User: How can a small protein grip a surface that mixes oily side chains, backbone hydrogen-bonding groups and charged loops? The target is precorrin-6A reductase from Alphaproteobacteria, and the binder is an 82-residue minibinder.

Target: MSGLTDYMRREGITHVIDATHPFAAEMSRNAVAACAEAGTPLIALERTPWAKAPGDNWIDVADVNAAVAALPDLPAKVFLAIGRQHIAPFATKPQHAYTLRFVDPPEAPLPFPADVIVSRGPFTLDGELNMLRTRGIMSIVARNSGGDGARAKIDAARTLGLPVIMIARPELPGRQRVESVAEIMQWLGHRTCLGA

Starting binder: DDIIARARGRGDVRIRAFRLRDGDDDYLVFREIIISAPEVDVELSYRGVTIRFRFPDDDDVNYSGRRFIVLLPYDPSFYDDR

Folding the sequences together gives this model.
């Protein structure tokens, strides 16, 4: 059925590691379905969601549209720490001054005026504090990507007492999952037995 | 574009990376091809995300018969602010 299934069968793929983003739930569902069809084991390498901690001012929302609805009516300076393909709904609240951060320069026109930062990180607490302060950011919209690599903005928001509109992860498929490559290697490896 | 697949160690390892579109899914697929791999470090990198595998020189464990792939999203949106 799927091109992934066809590839796995043609190439004799024995193991699949799903390292897709936690917000790529449809990709993960389709990978699980393809592996089930091909009879191929799958494991997910998945970051643990961030948990609310003392001092956090989170507003948990289900999706991007709910994040737009959670923004105040009065103009604010807002950092949209989400993927570029999900920013368009914020055009319906044009009163805000938006800052965006992309892994590389945008190739298409933005759906609304915004200040764009191009950076791949690493993002540090001090760097995030400086960025939020100097730009006068009043609230953050973030997706709960989890893990350590992108949490500095959340820690900085806590330090500054800023509200975070936190977009919850979509429902992910049931599958074996681990948080480390060491666990992946254990799953891939097998013990050799000498003799009969 | 920004795809990096490296192997380092005493073994000889080849890695292929390619884009696979499957309906609305747009995968970056890393396929690890191990020719000889006693104690090999493999680094897969794309848009600032790095996954590092270590194939140990451990006589009790082997990876014979493993034809595995690693699936990542191709679209930069999943790498924006991680």
């Amino acid at each position: 059925m799927s091109g992934l299934t066809d590839y796995m069968r043609r190439e004799g793929i024995t193991h699949v590691i799903d390292a897709t983003h936690p917000f790529a739930a449809e990709m993960s569902r389709n990978a699980v379905a393809a592996c089930a069809e091909a009879g191929t084991p799958l494991i997910a390498l998945e970051r643990t969601p961030w948990a609310k901690a003392p001092g956090d001012n989170w507003i948990d929302v289900a999706d991007v549209n709910a994040a737009v609805a959670a923004l105040p009516d009065l103009p604010a300076k807002v950092f949209l720490a989400i993927g570029r393909q999900h920013i368009a709904p914020f055009a319906t609240k044009p009163q805000h001054a938006y800052t965006l951060r992309f892994v590389d320069p945008p190739e298409a026109p933005l759906p609304f005026p915004a200040d764009v930062i191009v950076s791949r990180g690493p993002f540090t607490l001090d760097g995030e504090l400086n960025m939020l302060r100097t730009r006068g950011i009043m609230s953050i919209v973030a997706r709960n990507s989890g893990g350590d690599g992108a949490r500095a903005k959340i820690d900085a928001a806590r330090t500054l007492g800023l509200p975070v509109i936190m977009i919850a992860r979509p429902e992910l498929p049931g599958r074996q999952r681990v948080e480390s490559v060491a666990e992946i290697m254990q799953w891939l490896g097998h013990r050799t037995c000498l003799g009969a | 574009d920004d795809i990096i697949a490296r192997a380092r160690g005493r073994g000889d390892v080849r890695i292929r990376a390619f884009r696979l579109r499957d309906g609305d899914d747009d995968y970056l697929v890393f396929r690890e091809i191990i020719i000889s791999a006693p104690e090999v470090d493999v680094e897969l990198s794309y848009r600032g995300v790095t996954i590092r595998f270590r194939f140990p020189d451990d006589d009790d464990v082997n990876y014979s018969g493993r034809r595995f792939i690693v699936l990542l999203p191709y679209d930069p949106s999943f790498y924006d602010d991680r």

Advisor: It has to match each kind of chemistry, since burying an unpartnered polar group is costly. All structures and binding outcomes here are computer predictions, not measurements. Mutated residues belong to the binder, and the partners they touch belong to the target.

User: True or false: binding strengthens with methionine in place of Leu20, alanine in place of Asp60, glycine in place of Asn62 and lysine in place of Leu71.

Advisor: False; predicted binding gets much weaker, and no reliable complex emerges. The original Leu71 rests against the target's Leu4 and Val16 while its backbone pairs with a target strand. Lysine may bury a charge there, though the other mutations could share the blame.

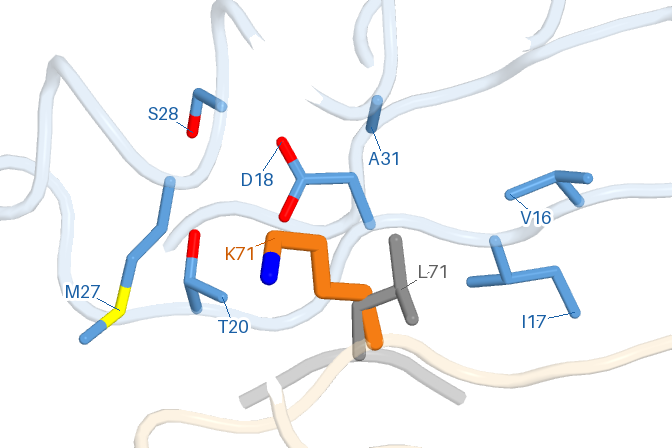
Lysine in place of Leu71 near the target's Val16, Ile17 and Thr20, with the old side chain gray, the new one orange and target residues blue. The close-ups each come from a single predicted structure, whose polar contacts are dashed; the discussion ignores those that don't recur across predictions.

User: Characterise the effect of valine in place of Arg47, tyrosine in place of Phe68 and glycine in place of Pro73.

Advisor: Strongly unfavourable: modelled binding suffers. Valine gives up the salt bridge to the target's Asp104, tyrosine loses Ile17, and glycine leaves Met27 and only grazes Thr20. Any of these losses could matter.

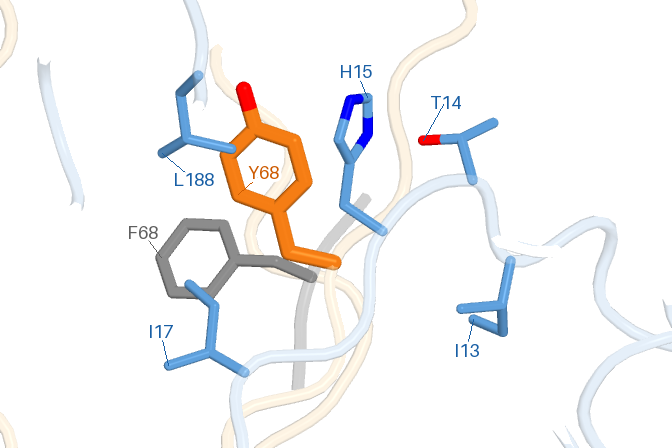
Tyrosine in place of Phe68, beside the target's His15, Ile17 and Leu188.

User: Classify glutamine in place of Gly48, leucine in place of Asp75 and asparagine in place of Phe78: enhancing, neutral or detrimental?

Advisor: Highly detrimental to predicted affinity. Asparagine abandons the ring's contacts with the target's His21 and Ala24 and turns to Gln85, which position 75 no longer reaches. Glutamine adds a hydrogen bond to Arg120's backbone, apparently too little compensation.

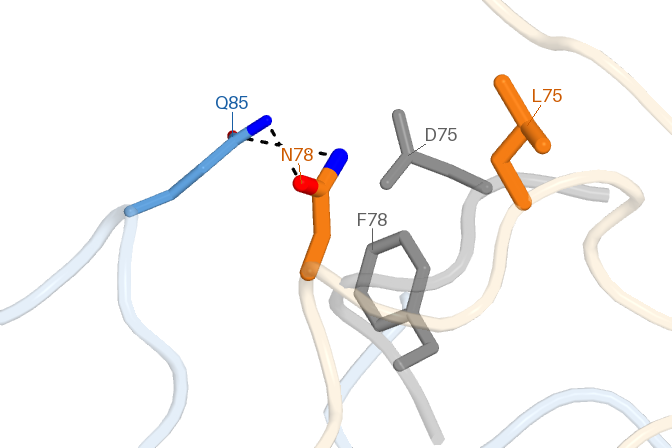
Asparagine in place of Phe78 and leucine in place of Asp75 near the target's Gln85, with the old binder overlaid on the new pose.

User: True or false: serine in place of Asp60, tyrosine in place of Phe68 and glycine in place of Pro76 strengthen binding.

Advisor: False; computed binding weakens sharply, and the binder shifts. The salt bridge from position 60 to the target's Arg191 disappears, as does proline's contact with Arg84. Tyrosine again misses Ile17, hinting that its hydroxyl fits this oily spot poorly.

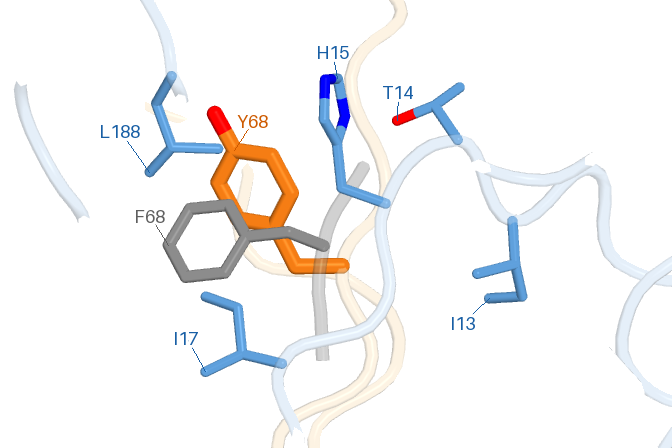
Tyrosine in place of Phe68, with the target's His15, Ile17 and Leu188.

User: How would you characterise alanine in place of Leu72, tyrosine in place of Pro73 and phenylalanine in place of Pro76?

Advisor: Very unfavourable: the prediction finds no convincing binding mode. The original residues touch the target's Ala19, Thr20, Met27 and Arg84. Replacing both prolines with large rings may loosen the backbone and crowd the surface.

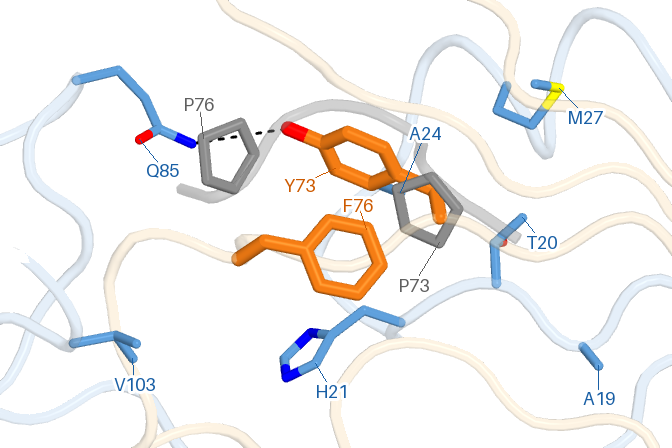
Tyrosine in place of Pro73 and phenylalanine in place of Pro76, near the target's Thr20, Met27 and Gln85.

User: Enhancing, neutral or detrimental: isoleucine in place of Arg52, histidine in place of Asp59, tryptophan in place of Tyr63 and valine in place of Pro73?

Advisor: Severely detrimental in the prediction, with no dependable pose. Arg52 and Asp59 only brush the target, so suspicion falls more on losing Pro73 or on enlarging Tyr63, which lies against the target's Met185 and Leu188.

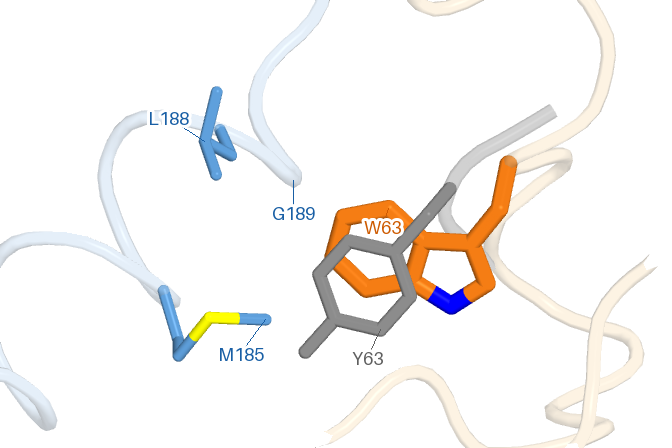
Tryptophan in place of Tyr63, by the target's Met185, Leu188 and Gly189.

User: True or false: arginine in place of Asp1, aspartate in place of Arg66 and isoleucine in place of Phe68 strengthen binding.

Advisor: True, predicted binding improves, and this becomes the working design. Isoleucine keeps the contacts with the target's His15, Ile17 and Leu188, so no ring is needed there. Aspartate trades arginine's contacts around Leu188 and His190 for a salt bridge to Arg191, while position 1 makes no lasting contact. No mutation can be credited alone.

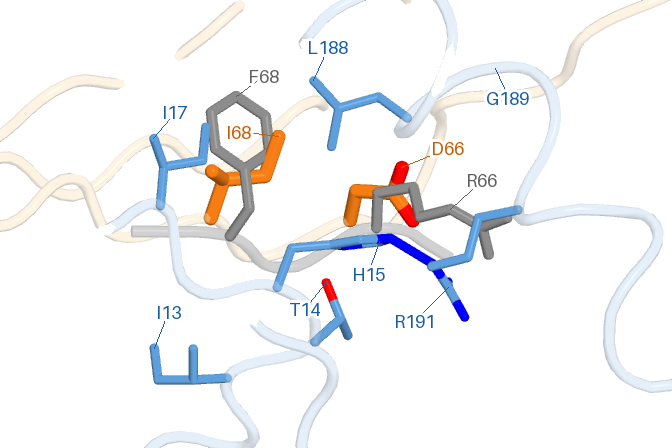
Isoleucine in place of Phe68 and aspartate in place of Arg66, with the target's Ile17, Leu188 and Arg191.

User: Characterise aspartate in place of Arg1, arginine in place of Asp66, phenylalanine in place of Ile68 and tyrosine in place of Phe78.

Advisor: Unfavourable: expected binding suffers. This undoes the previous round, removing the bridge from position 66 to the target's Arg191 and the contact from 68 to Ile17. Tyrosine holds His21 and Ala24 but loses Phe23, and its effect cannot be separated from the reversals.

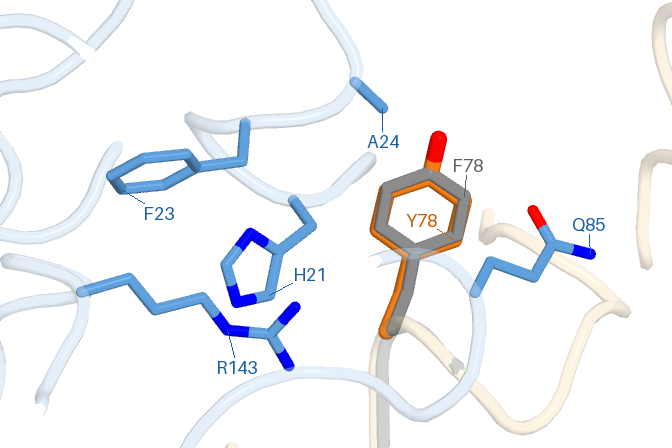
Tyrosine in place of Phe78, near the target's His21, Phe23 and Ala24.

User: Classify leucine in place of Phe18, asparagine in place of Asp25, isoleucine in place of Glu32 and tyrosine in place of Phe78.

Advisor: Enhancing, by prediction, and all four enter the working design. Leucine still touches the target's Tyr7, and tyrosine retains His21, Phe23 and Ala24. Asparagine, which unlike aspartate can donate a side-chain hydrogen bond, bonds to Met27's backbone instead of Asn30, and the binder's Asp22 and Tyr27 pick up Asn30. That rearrangement may help; position 32 stays off the interface.

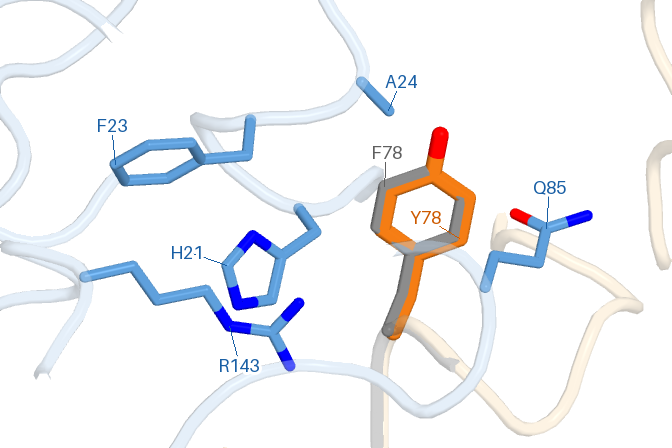
Tyrosine in place of Phe78, alongside the target's His21, Phe23 and Ala24.

User: True or false: alanine in place of Asp75, asparagine in place of Tyr78 and lysine in place of Arg82 strengthen binding.

Advisor: False; modelled binding gets weaker. Alanine drops the hydrogen bond to the target's Gln85, and lysine makes only glancing contact. Asparagine finds backbone partners at Ile82 and Arg101 but vacates His21, Phe23 and Ala24, a patch that seems to prefer a ring.

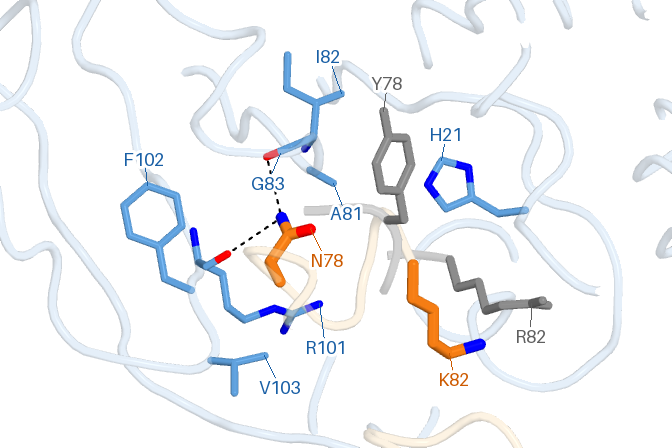
Asparagine in place of Tyr78 and lysine in place of Arg82 near the target's His21, Ile82 and Arg101, with the old binder overlaid on the new pose.

User: Characterise valine in place of Ile51, threonine in place of Ile68, glutamate in place of Leu71 and glutamine in place of Leu72.

Advisor: Strongly unfavourable: no credible complex is predicted. Positions 68, 71 and 72 normally cover the target's Ile17, Val16 and Ala19, respectively. Polar replacements would probably shed water there without finding good partners.

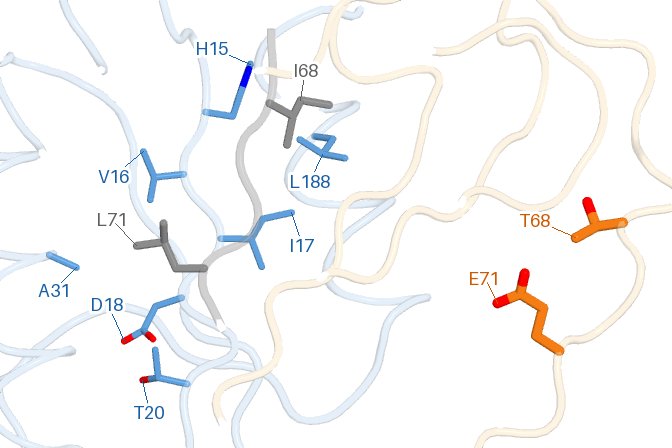
Glutamate in place of Leu71 and threonine in place of Ile68 near the target's Val16 and Ile17, with the variant overlaid on the earlier pose.

User: How do you classify serine in place of Ile69, asparagine in place of Asp75 and methionine in place of Asp81?

Advisor: About neutral for predicted affinity, so the working design stands. Serine loses packing on the target's Ile13 and Val16 but keeps the backbone pairing and bonds to Tyr7. Asparagine still bonds to Gln85. Methionine exchanges salt bridges with Arg101 and Lys153 for packing around Phe23 and Ile82, so gains and losses may cancel.

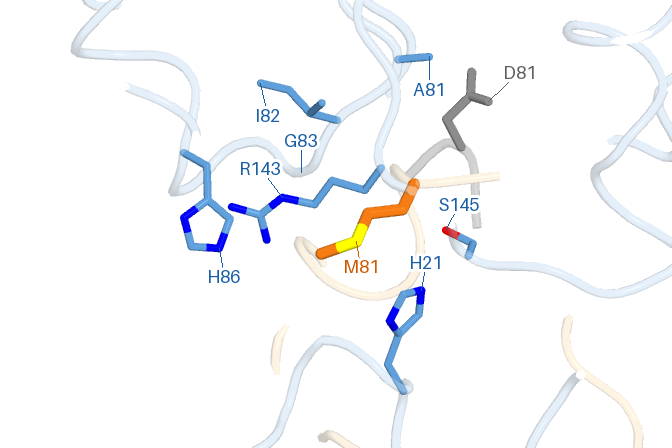
Methionine in place of Asp81, among the target's His21, Ile82 and Arg143.

User: True or false: arginine in place of Tyr27, isoleucine in place of Phe55 and phenylalanine in place of Tyr79 strengthen binding.

Advisor: False; computed binding is essentially unchanged, and none is kept. Arginine preserves the hydrogen bonds to the target's Met27 and Asn30, and phenylalanine still touches Val103. Packing thins at positions 27 and 55, and the contacts do not explain why that costs so little.

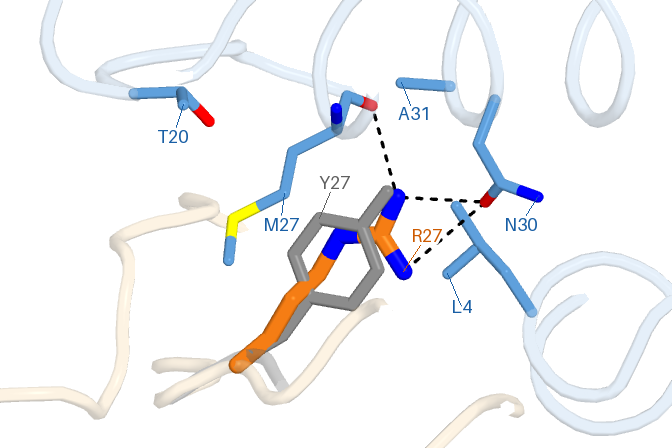
Arginine in place of Tyr27, near the target's Leu4, Met27 and Asn30.

User: Characterise isoleucine in place of Leu18, glutamate in place of Asp66 and histidine in place of Arg67.

Advisor: Neutral: predicted binding is roughly unaltered, so the working design stays. Isoleucine keeps the target's Tyr7, and glutamate leans on His15, which Asp66 by now only skims. Histidine loses the Glu11 salt bridge but retains the backbone bonds to Thr14 and His15, which may matter more.

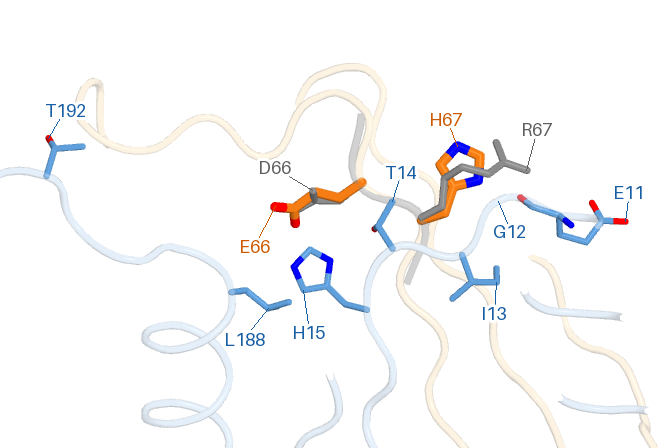
Histidine in place of Arg67 and glutamate in place of Asp66, by the target's Glu11, Thr14 and His15.

User: Classify methionine in place of Phe55, asparagine in place of Leu71, isoleucine in place of Tyr78 and serine in place of Asp80.

Advisor: Highly detrimental in the prediction, which yields no trustworthy pose. Position 71 turns polar again, 55 and 78 lose their rings, and serine cannot reproduce Asp80's salt bridge to the target's Arg84. Each is a plausible cause.

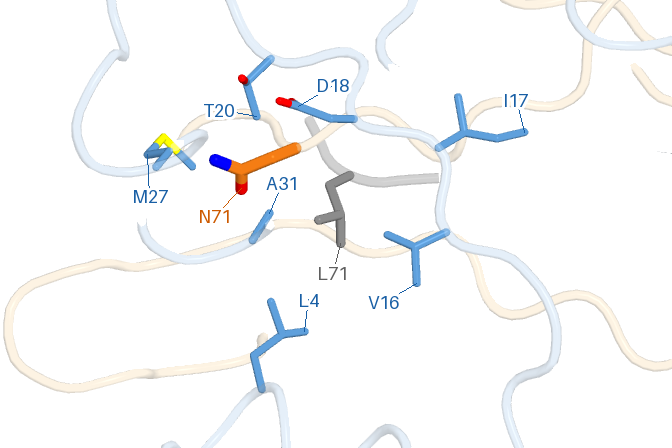
Asparagine in place of Leu71 near the target's Leu4 and Val16, with the variant overlaid on the earlier pose.

User: Which design comes out best?

Advisor: The working design from round nine, predicted to bind far better than the start. It carries Arg1, Leu18, Asn25, Ile32, Asp66, Ile68 and Tyr78.

Final binder: RDIIARARGRGDVRIRALRLRDGDNDYLVFRIIIISAPEVDVELSYRGVTIRFRFPDDDDVNYSGDRIIVLLPYDPSYYDDR

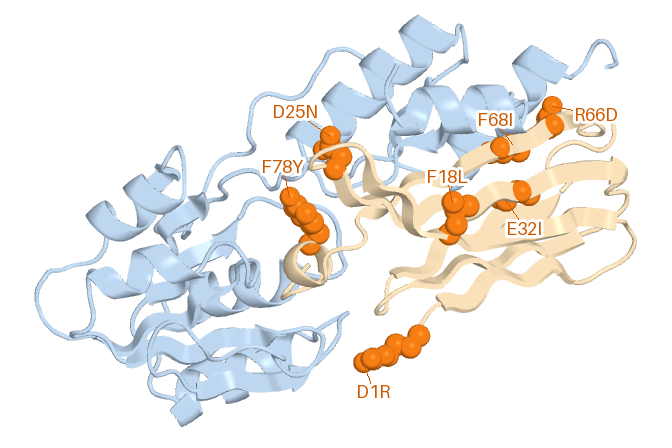
The final complex, with the target pale blue, the binder pale orange and side chains that differ from the start as orange spheres.

User: What does this target want from a binder?

Advisor: The predictions favor a binder strand, residues 67 to 71, paired backbone to backbone with the target between Thr14 and Thr20. Around it they favor nonpolar side chains: isoleucine at 68 against Ile17 and Leu188, leucines at 71 and 72, and proline at 73. Positions 67 and 69 tolerate other side chains with the pairing intact.

On the flanks, they favor an aromatic ring at binder position 78 for the target's His21, Phe23 and Ala24, and hydrogen-bonding groups at 25 and 27 for Met27 and Asn30. The best design also keeps Tyr63 on the target's Met185 and Asp80 paired with Arg84.

Avoid polar or charged residues at binder position 71, tyrosine at 68, asparagine at 78 and replacing the prolines at 73 and 76. Since mutations always come in groups, each of these preferences remains an inference.